# Minibinder substitutions at the surface of bis(5'-nucleosyl)-tetraphosphatase

A phenylalanine set between two prolines in a loop is the landmark of this site on the target, bis(5'-nucleosyl)-tetraphosphatase [asymmetrical]. All structures and binding effects here are computed, and none is measured.

Target sequence: MKEKSCGAVVYKIINDQRYYLVEKMNLGHTSIPKGHVEPTDKNDEDTARREIKEETSLNVTIDTGFKHHINYSPFPGINKDVYFFVAECKEDTIAHDDHDDEVKSCIWLPIKEAIDAVTFETDKKTLRKADEYLKNKNN

Starting minibinder, 87 residues: MTLEEAKEKYPKNKEAFDKFAELIEAAKKDGPEAFKLADEVLDLFVEKGYLTPEQKENWLQGVPEYAKDADKALTLFLGAILKALEQ

In silico complex, binder last:
């Protein structure tokens, strides 16, 4: 069985410092926004934007110059692909989920703290690669 | 195979299966405790060499996806562990 999810490393700039959005999940782990593709999504970017809006209420600008691919088996007989973009939030809106299903809270953290906070190595790697991309883009 | 049968067949892993029993109870009402117990159960099998750290990471990422169908998820989880022990 094949599954596919899309999301993004969401960041904002405050006083020339980058802060990354992490989600503390109701199950007790910490992750970055992503979710399964749906039939109504036009493309991977659309999936990522929809999932970020659903999970955080944030409007973001997706940067398709970064696209990180993860492939793994979350269970025997399942093959899952995850694609992460980077996305900028320029609004001063407070990040929050729109209901009480999966996300407990959203937190903005500098890169080191964000990497330390997320539970899974694949999310830590995604954050590192996104930060490297953004550093090189903004020299 | 039932969890009780697994404990009798694999006595070296009794601690891990006792924690699996706690996981089953937590999955009914305490999602964060269930996630923590799943992590601990997998750690015990990694420590004994039956699973790799990568397999644990991958399976643990699947737990949130299956949380809404806990009975199915726990059955598959136990089955996967038992297959790893048969090696």
């Amino acid at each position: 069985m094949k599954e596919k999810s899309c999301g993004a490393v969401v960041y904002k700039i405050i006083n020339d410092q980058r802060y990354y959005l992490v989600e503390k999940m109701n199950l007790g782990h910490t992750s970055i926004p992503k979710g399964h593709v749906e039939p109504t999504d036009k493309n991977d970017e659309d999936t990522a934007r929809r999932e970020i809006k659903e999970e955080t209420s944030l409007n973001v600008t997706i940067d398709t110059g970064f696209k990180h691919h993860i492939n793994y088996s979350p269970f025997p007989g399942i093959n899952k692909d995850v694609y992460f973009f980077v996305a900028e939030c320029k609004e001063d809106t407070i990040a929050h989920d729109d209901h009480d299903d999966e996300v407990k809270s959203c937190i903005w953290l500098p890169i080191k703290e964000a990497i330390d906070a997320v539970t899974f190595e694949t999310d830590k790697k995604t954050l590192r690669k996104a930060d490297e991309y953004l550093k090189n883009k903004n020299n | 195979m039932t969890l009780e049968e697994a404990k009798e067949k694999y006595p070296k892993n009794k601690e891990a299966f006792d924690k699996f029993a706690e996981l089953i109870e937590a999955a009914k009402k305490d999602g964060p405790e269930a996630f923590k117990l799943a992590d601990e159960v997998l750690d015990l099998f990694v420590e004994k060499g039956y699973l790799t750290p990568e397999q644990k990471e991958n399976w643990l990422q699947g737990v949130p996806e299956y949380a809404k169908d806990a009975d199915k998820a726990l059955t598959l989880f136990l089955g996967a562990i038992l297959k790893a022990l048969e090696q």

The landmark is target Phe75, in a loop that also holds Pro74 and Pro76. At the start, binder Tyr66 and Leu76 rest against Phe75, while binder Trp59 and Ala80 meet Pro76. Another patch, formed by target Leu27, His29 and Phe120, receives binder helices 3 and 4. Each mutant is made from the baseline, the best design so far, and compared with it.

## The face of helix 4

Take Glu57Asp with Glu65Lys first. The pair is predicted to hurt binding and is dropped. In the baseline, binder Glu57 lies against target Phe120 and hydrogen-bonds to the backbone of target Glu121, while binder Glu65 forms a salt bridge with target Lys80. Shortening one acid and reversing the other's charge could spoil both links, though the mutant has no reliable bound structure to check.

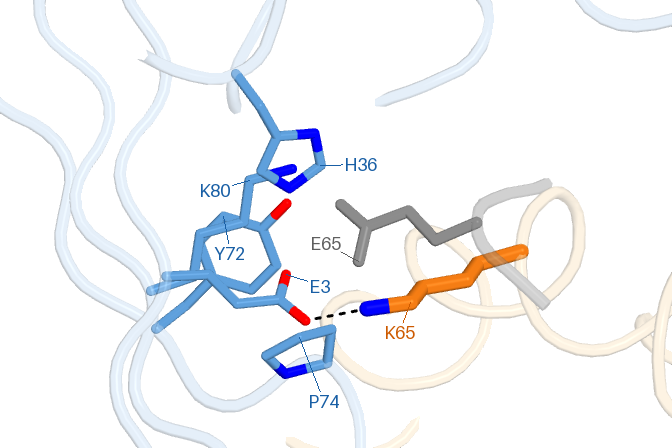
Glu65Lys, with the old side chain gray, the new one orange, and target Glu3, His36, Tyr72 and Lys80 blue. The close-ups each come from a single predicted structure, whose polar contacts are dashed; the text follows the consensus of the predictions, so the two can differ.

The Leu60Gln/Tyr66Leu mutant is expected to bind less avidly than the baseline, which stays. Binder Leu60 normally covers target Phe120, and binder Tyr66 meets target Phe75 and Ile78. The mutant's placement is uncertain, but a polar amide and the loss of a ring plausibly thin out this hydrophobic packing.

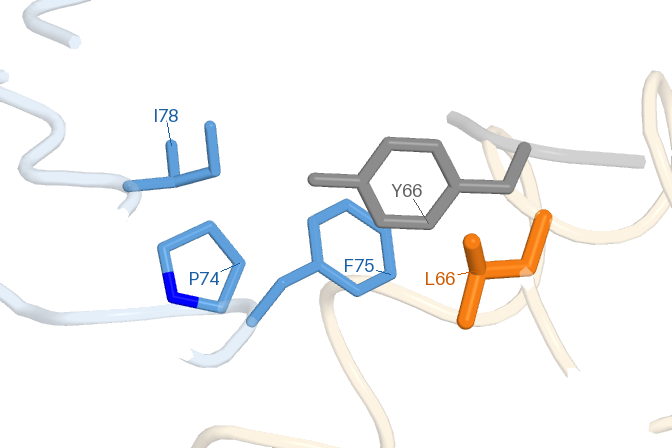
Tyr66Leu beside target Pro74, Phe75 and Ile78.

The predicted affinity of Asn58Ile comes out behind the baseline, so asparagine stays. It sits against target Tyr72, and where isoleucine would sit is unresolved. A branched, nonpolar side chain may fit poorly here, even beside an aromatic ring.

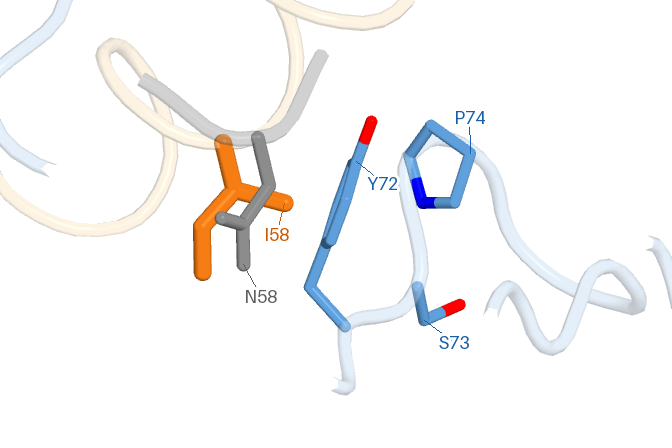
Asn58Ile near target Tyr72, Ser73 and Pro74.

Consider Glu57Lys with Tyr66Ile, which weakens computed binding and is set aside. The mutant has no dependable binding geometry. It gives up both the carboxylate that bonds to the backbone of target Glu121 and the ring that meets target Phe75 and Ile78, and either loss could be responsible.

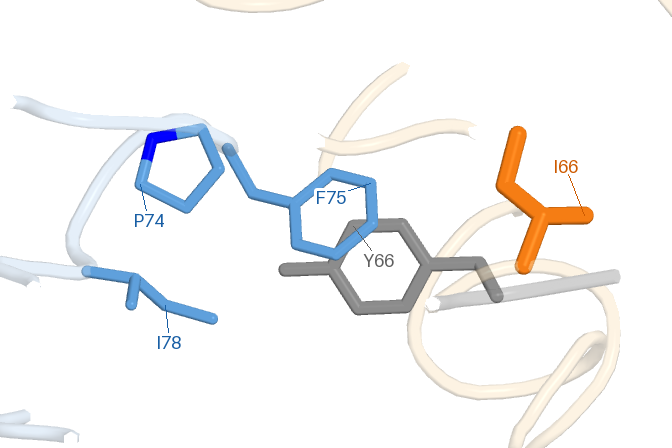
Tyr66Ile with target Pro74, Phe75 and Ile78.

## Around target Leu27 and His29

The Ala67Leu/Ala80Ser mutant is predicted to bind about as well as the baseline and is not adopted. Binder Ala67 only grazes target Leu27, and leucine finds no lasting partner. Serine loosens the contact of binder position 80 with target Pro76, and binder Glu65 stops packing against target Lys80. These losses appear to cost little.

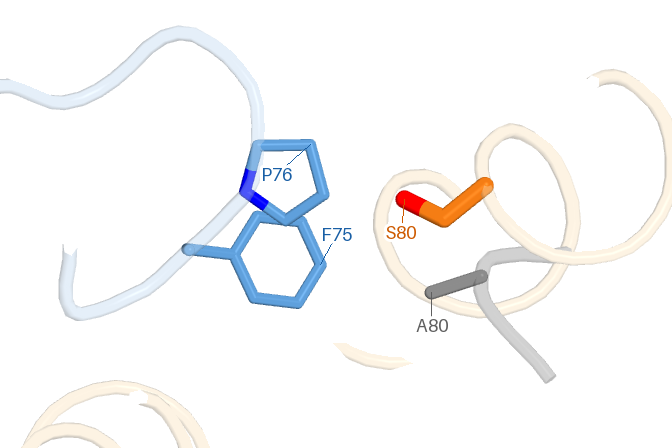
Ala80Ser next to target Phe75 and Pro76.

In modelled affinity, Pro32Ser/Phe35Ala falls behind, leaving the baseline unchanged. Binder Pro32 leans on target Leu27, and binder Phe35 spans target His29 and Phe120. The replacements probably strip helix 3 of useful nonpolar surface, although the mutant cannot be placed with confidence.

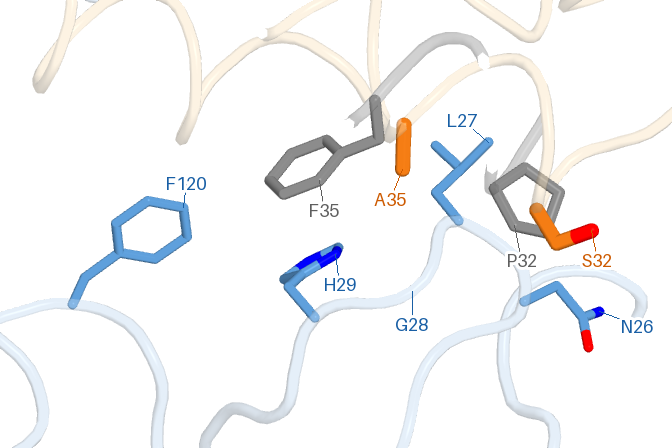
Pro32Ser and Phe35Ala facing target Leu27, His29 and Phe120.

Next is Phe35Asn with Tyr66Ile. It hurts predicted binding severely and is discarded. No trustworthy complex emerges, but the binder loses the ring that meets target His29 and Phe120 along with the one that meets target Phe75 and Ile78. Weakening both patches together may explain the size of the drop.

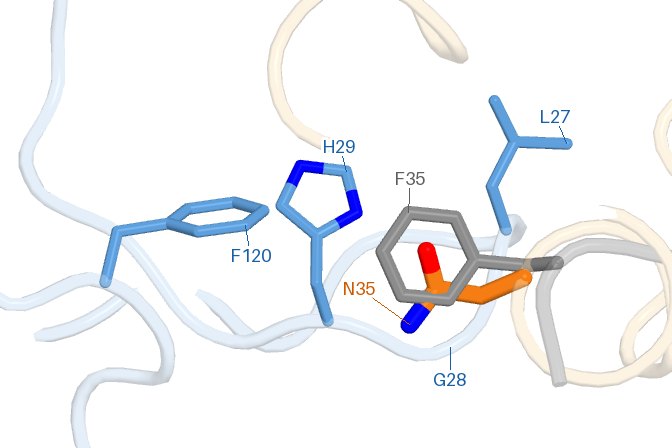
Phe35Asn opposite target Leu27, His29 and Phe120.

The Ala67Val mutant is expected to bind much as the baseline does, so alanine remains. Valine turns a glancing contact with target Leu27 into proper packing, while binder Glu65 no longer packs against target Lys80. The changes may cancel, or both may be minor.

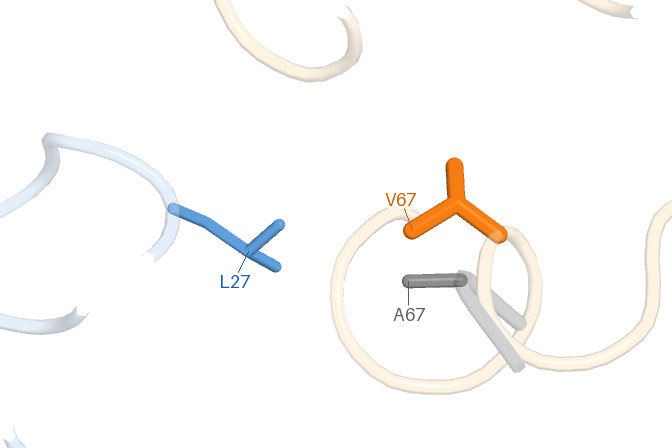
Ala67Val beside target Leu27.

## Target Tyr72, the Phe75 loop and the acidic rim

The computed affinity of Asn58Glu/Ala67Leu comes out about even, and the baseline stands. Glutamate keeps asparagine's contact with target Tyr72 and also reaches target Ser73, while leucine just brushes target Leu27. Binder Tyr66 gains packing against target Pro74, and binder Glu65 loses it against target Lys80. Compared with Asn58Ile, this suggests that position 58 accepts a polar side chain more readily.

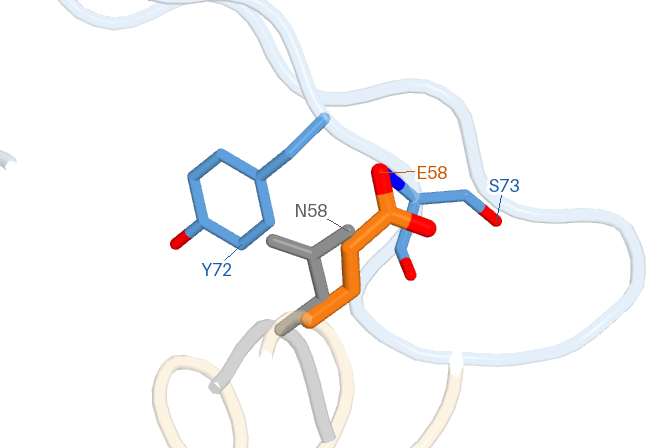
Asn58Glu with target Tyr72 and Ser73.

Now take Glu57Asp with Trp59Leu, which leaves predicted binding essentially unchanged and is not kept. Aspartate scarcely reaches target Phe120 and lacks the backbone bond to target Glu121. Leucine settles on target Phe75 instead of Pro76, which now meets binder Lys83. A gain at position 59 could be masking a loss at 57.

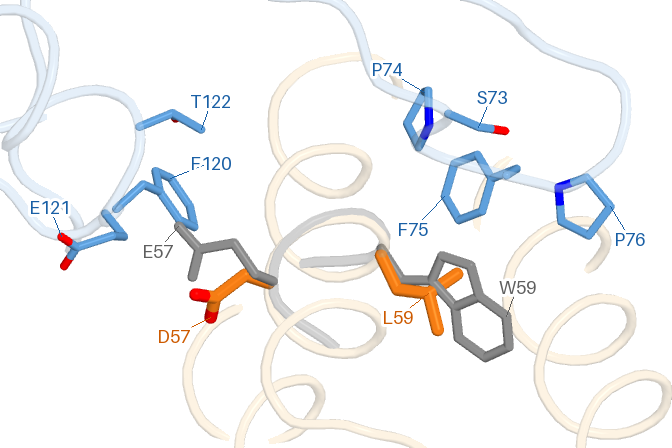
Trp59Leu and Glu57Asp with target Phe75, Pro76, Phe120 and Glu121.

The Trp59Ile mutant is predicted to bind far more avidly, and it becomes the baseline. Like leucine, isoleucine trades target Pro76 for Phe75. Binder Glu57, retained this time, adds packing against target Glu121 and a hydrogen bond to the backbone of target Thr122, and binder Glu65 bonds to target His36. Binder Phe35, Glu65 and Ala80 lose their packing against target Phe120, Lys80 and Pro76, respectively. A compact aliphatic group probably lets helix 4 seat better than the bulky indole does.

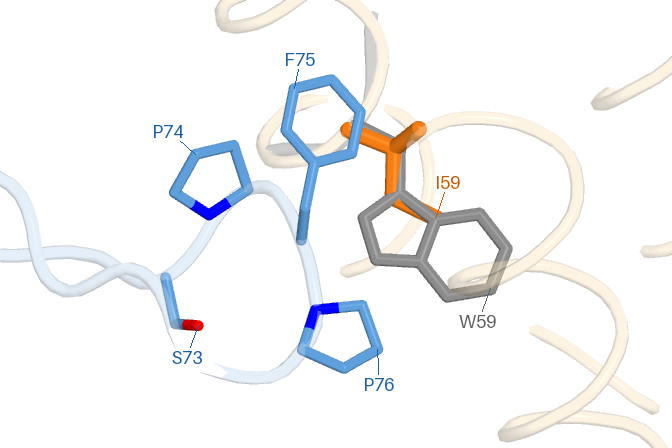
Trp59Ile alongside target Ser73, Pro74, Phe75 and Pro76.

Against this baseline, the modelled affinity of Ala67Arg comes out far behind, and the substitution is dropped. Where alanine grazes target Leu27, arginine turns toward target Asp101 and Glu102 but hardly reaches them and forms no salt bridge. Binder Glu65 swaps its hydrogen bond from target His36 to Tyr72, and binder Tyr66 loses one to target Glu3. Binder Phe35 regains target Phe120, yet the long, charged side chain seems to disturb more than it contributes.

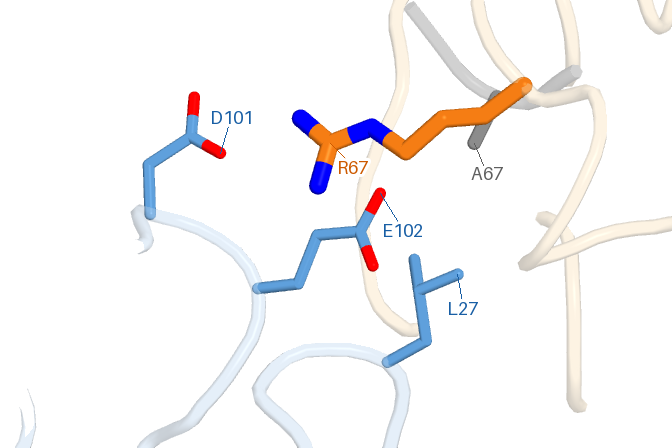
Ala67Arg near target Leu27, Asp101 and Glu102.

## Helix 5 and its neighbours

Turn to Phe77Met with Ala80Val. It lowers predicted binding, so the baseline holds. Methionine, like phenylalanine before it, only skims target Phe75, while valine presses on target Pro76 more fully than alanine. However, binder Lys83, Leu76 and Phe35 lose their packing against target Pro76, Ile78 and Leu27, respectively. Added bulk may hold the binder off the loop, though the loss of the ring could also matter.

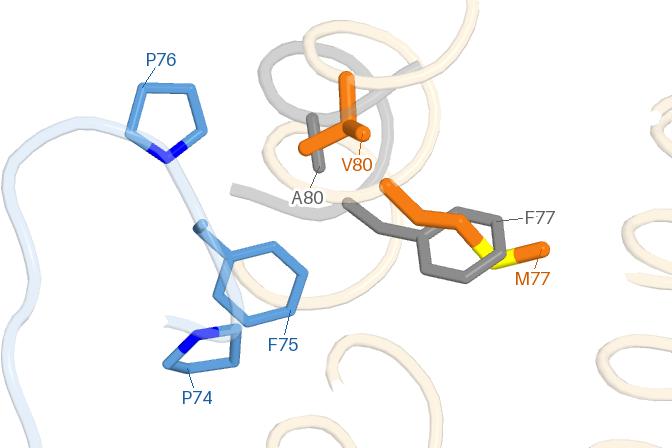
Ala80Val and Phe77Met beside target Pro74, Phe75 and Pro76.

The Pro64Ala/Ile81Leu mutant is expected to bind more avidly, and both substitutions enter the baseline. Alanine touches target Leu27 and His29 more lightly than proline, and binder position 81 has no stable target contact before or after. Elsewhere, binder Val63 now packs against target Phe75 and binder Ala67 against target Leu27. Both new residues favor helices more than those they replace, so either might improve how the binder presents its surface.

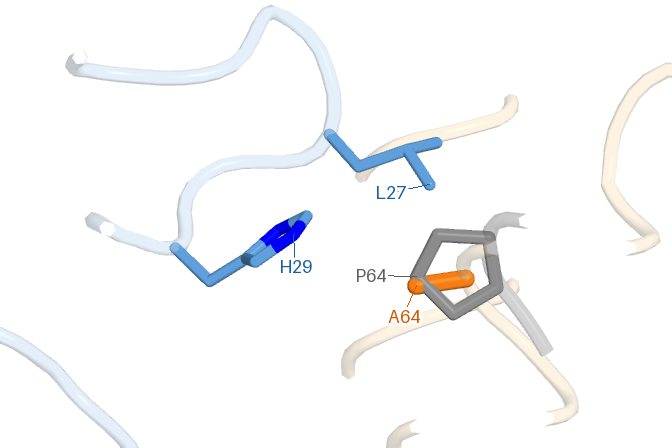
Pro64Ala facing target Leu27 and His29.

For Gly79Asn, computed affinity comes out roughly level with the baseline, and glycine stays. Either residue makes only marginal contact with target Pro76. Binder Ala80 closes onto that proline without apparent benefit.

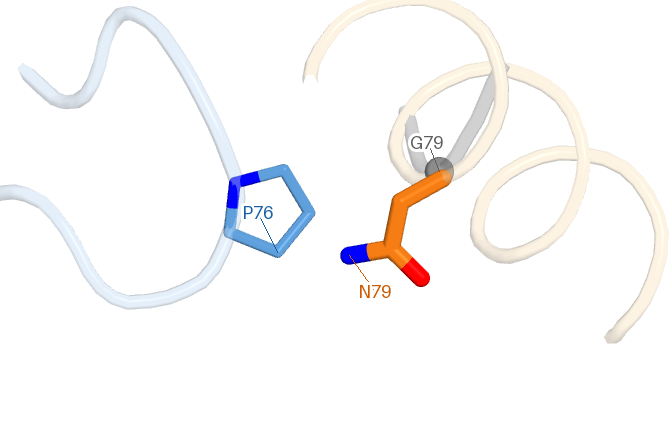
Gly79Asn next to target Pro76.

Consider Leu23Met with Ala73Met. The pair helps predicted binding and is carried forward as the baseline. Neither binder position, in helices 2 and 5, has a steady target partner before or after. Binder Ala80 gains packing against target Pro76, and binder Val63 loses it against target Phe75. These contacts do not explain the improvement, which might arise within the binder's own fold.

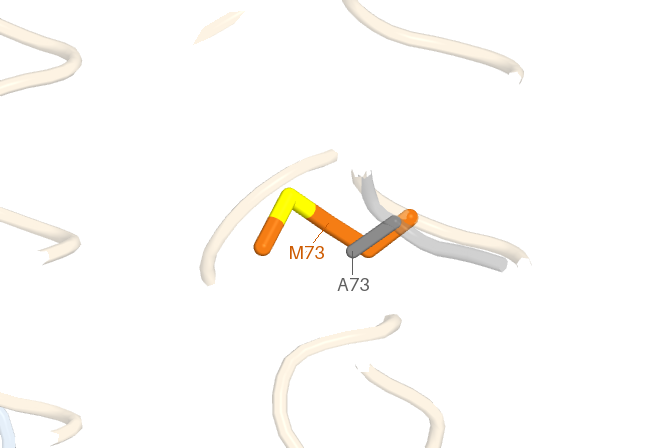
Ala73Met, with no target residue close enough to be drawn.

The Glu57Lys/Leu76Ala mutant is predicted to bind far less avidly and is rejected. Lysine gives up glutamate's packing and backbone bond at target Glu121 and only grazes target Phe120. Alanine keeps leucine's contact with target Phe75 but not Ile78, which binder Tyr66 also releases. Binder Phe35 and Ala64 gain packing around target Phe120, apparently too little to offset the losses in both regions.

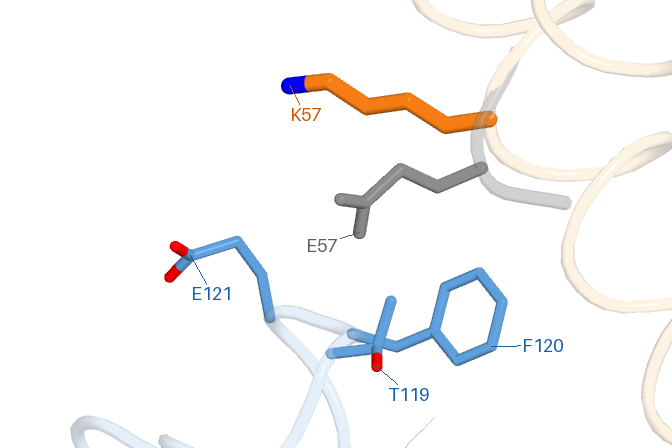
Glu57Lys with target Thr119, Phe120 and Glu121.

The modelled affinity of Gly79Ala/Ala80Pro lands far behind the baseline, which is retained. Binder position 79 loses its faint contact with target Pro76, while the new proline meets target Phe75 as well as Pro76. Binder Ile59, Ala67 and Lys68 lose their packing against target Phe75, Leu27 and Glu102, respectively, although binder Ala64 and Glu65 gain contacts. Proline lacks the backbone hydrogen a helix needs, so it may distort helix 5 and shift the interface.

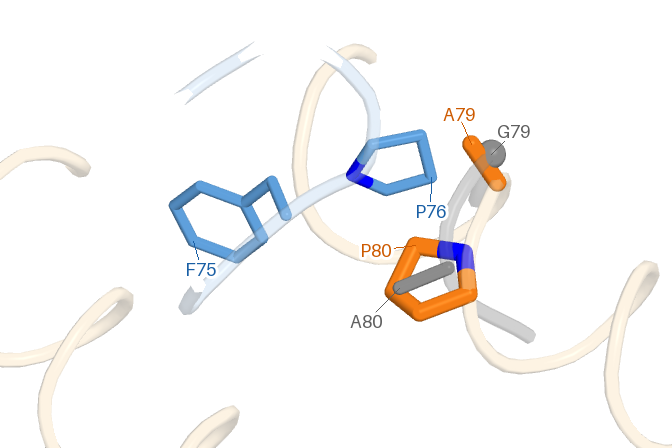
Ala80Pro and Gly79Ala near target Phe75 and Pro76.

## The whole interface

The best design carries Leu23Met, Trp59Ile, Pro64Ala, Ala73Met and Ile81Leu. It is predicted to bind far better than the starting design, and its interface is modelled with confidence.

Final sequence: MTLEEAKEKYPKNKEAFDKFAEMIEAAKKDGPEAFKLADEVLDLFVEKGYLTPEQKENILQGVAEYAKDADKMLTLFLGALLKALEQ

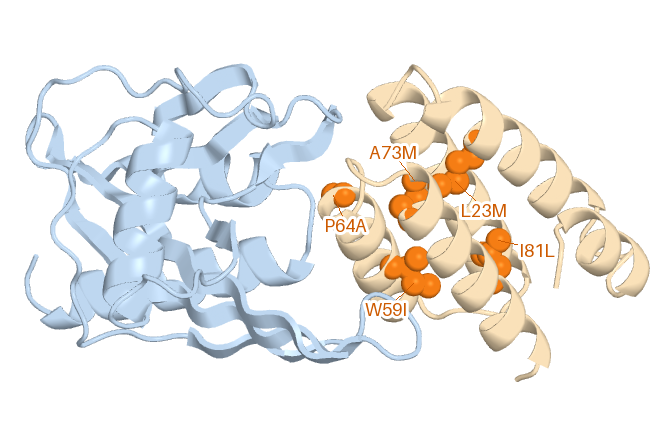
The final complex, with the target pale blue, the binder pale orange and the side chains that differ from the start as orange spheres.

The predictions favor a close hydrophobic collar around target Phe75, built from binder Ile59, Tyr66, Leu76 and Phe77, with binder Ala80 and Lys83 against target Pro76. Isoleucine in place of tryptophan at 59 is the only gain traced to a single substitution. Across the site, they favor nonpolar cover from binder Pro32 and Phe35 on the target's Leu27 and His29 patch, and keep binder Leu60 and Gln61 on target Phe120. The binder pairs Ala64/Leu81 and Met23/Met73 are favored too, probably for indirect reasons.

Among polar positions, the predictions favor glutamate at binder 57, long enough to reach the backbone of target Glu121, and asparagine or possibly glutamate at binder 58, beside target Tyr72. The best model also has salt bridges from binder Glu65 to target Lys80 and from binder Lys68 to target Asp101 and Glu102.

In the binder, the predictions argue directly against isoleucine at 58 and arginine at 67. From paired substitutions only, they also discourage removing the rings at 35 and 66, placing lysine at 57 or 65, trimming Leu76, and putting valine or proline at 80.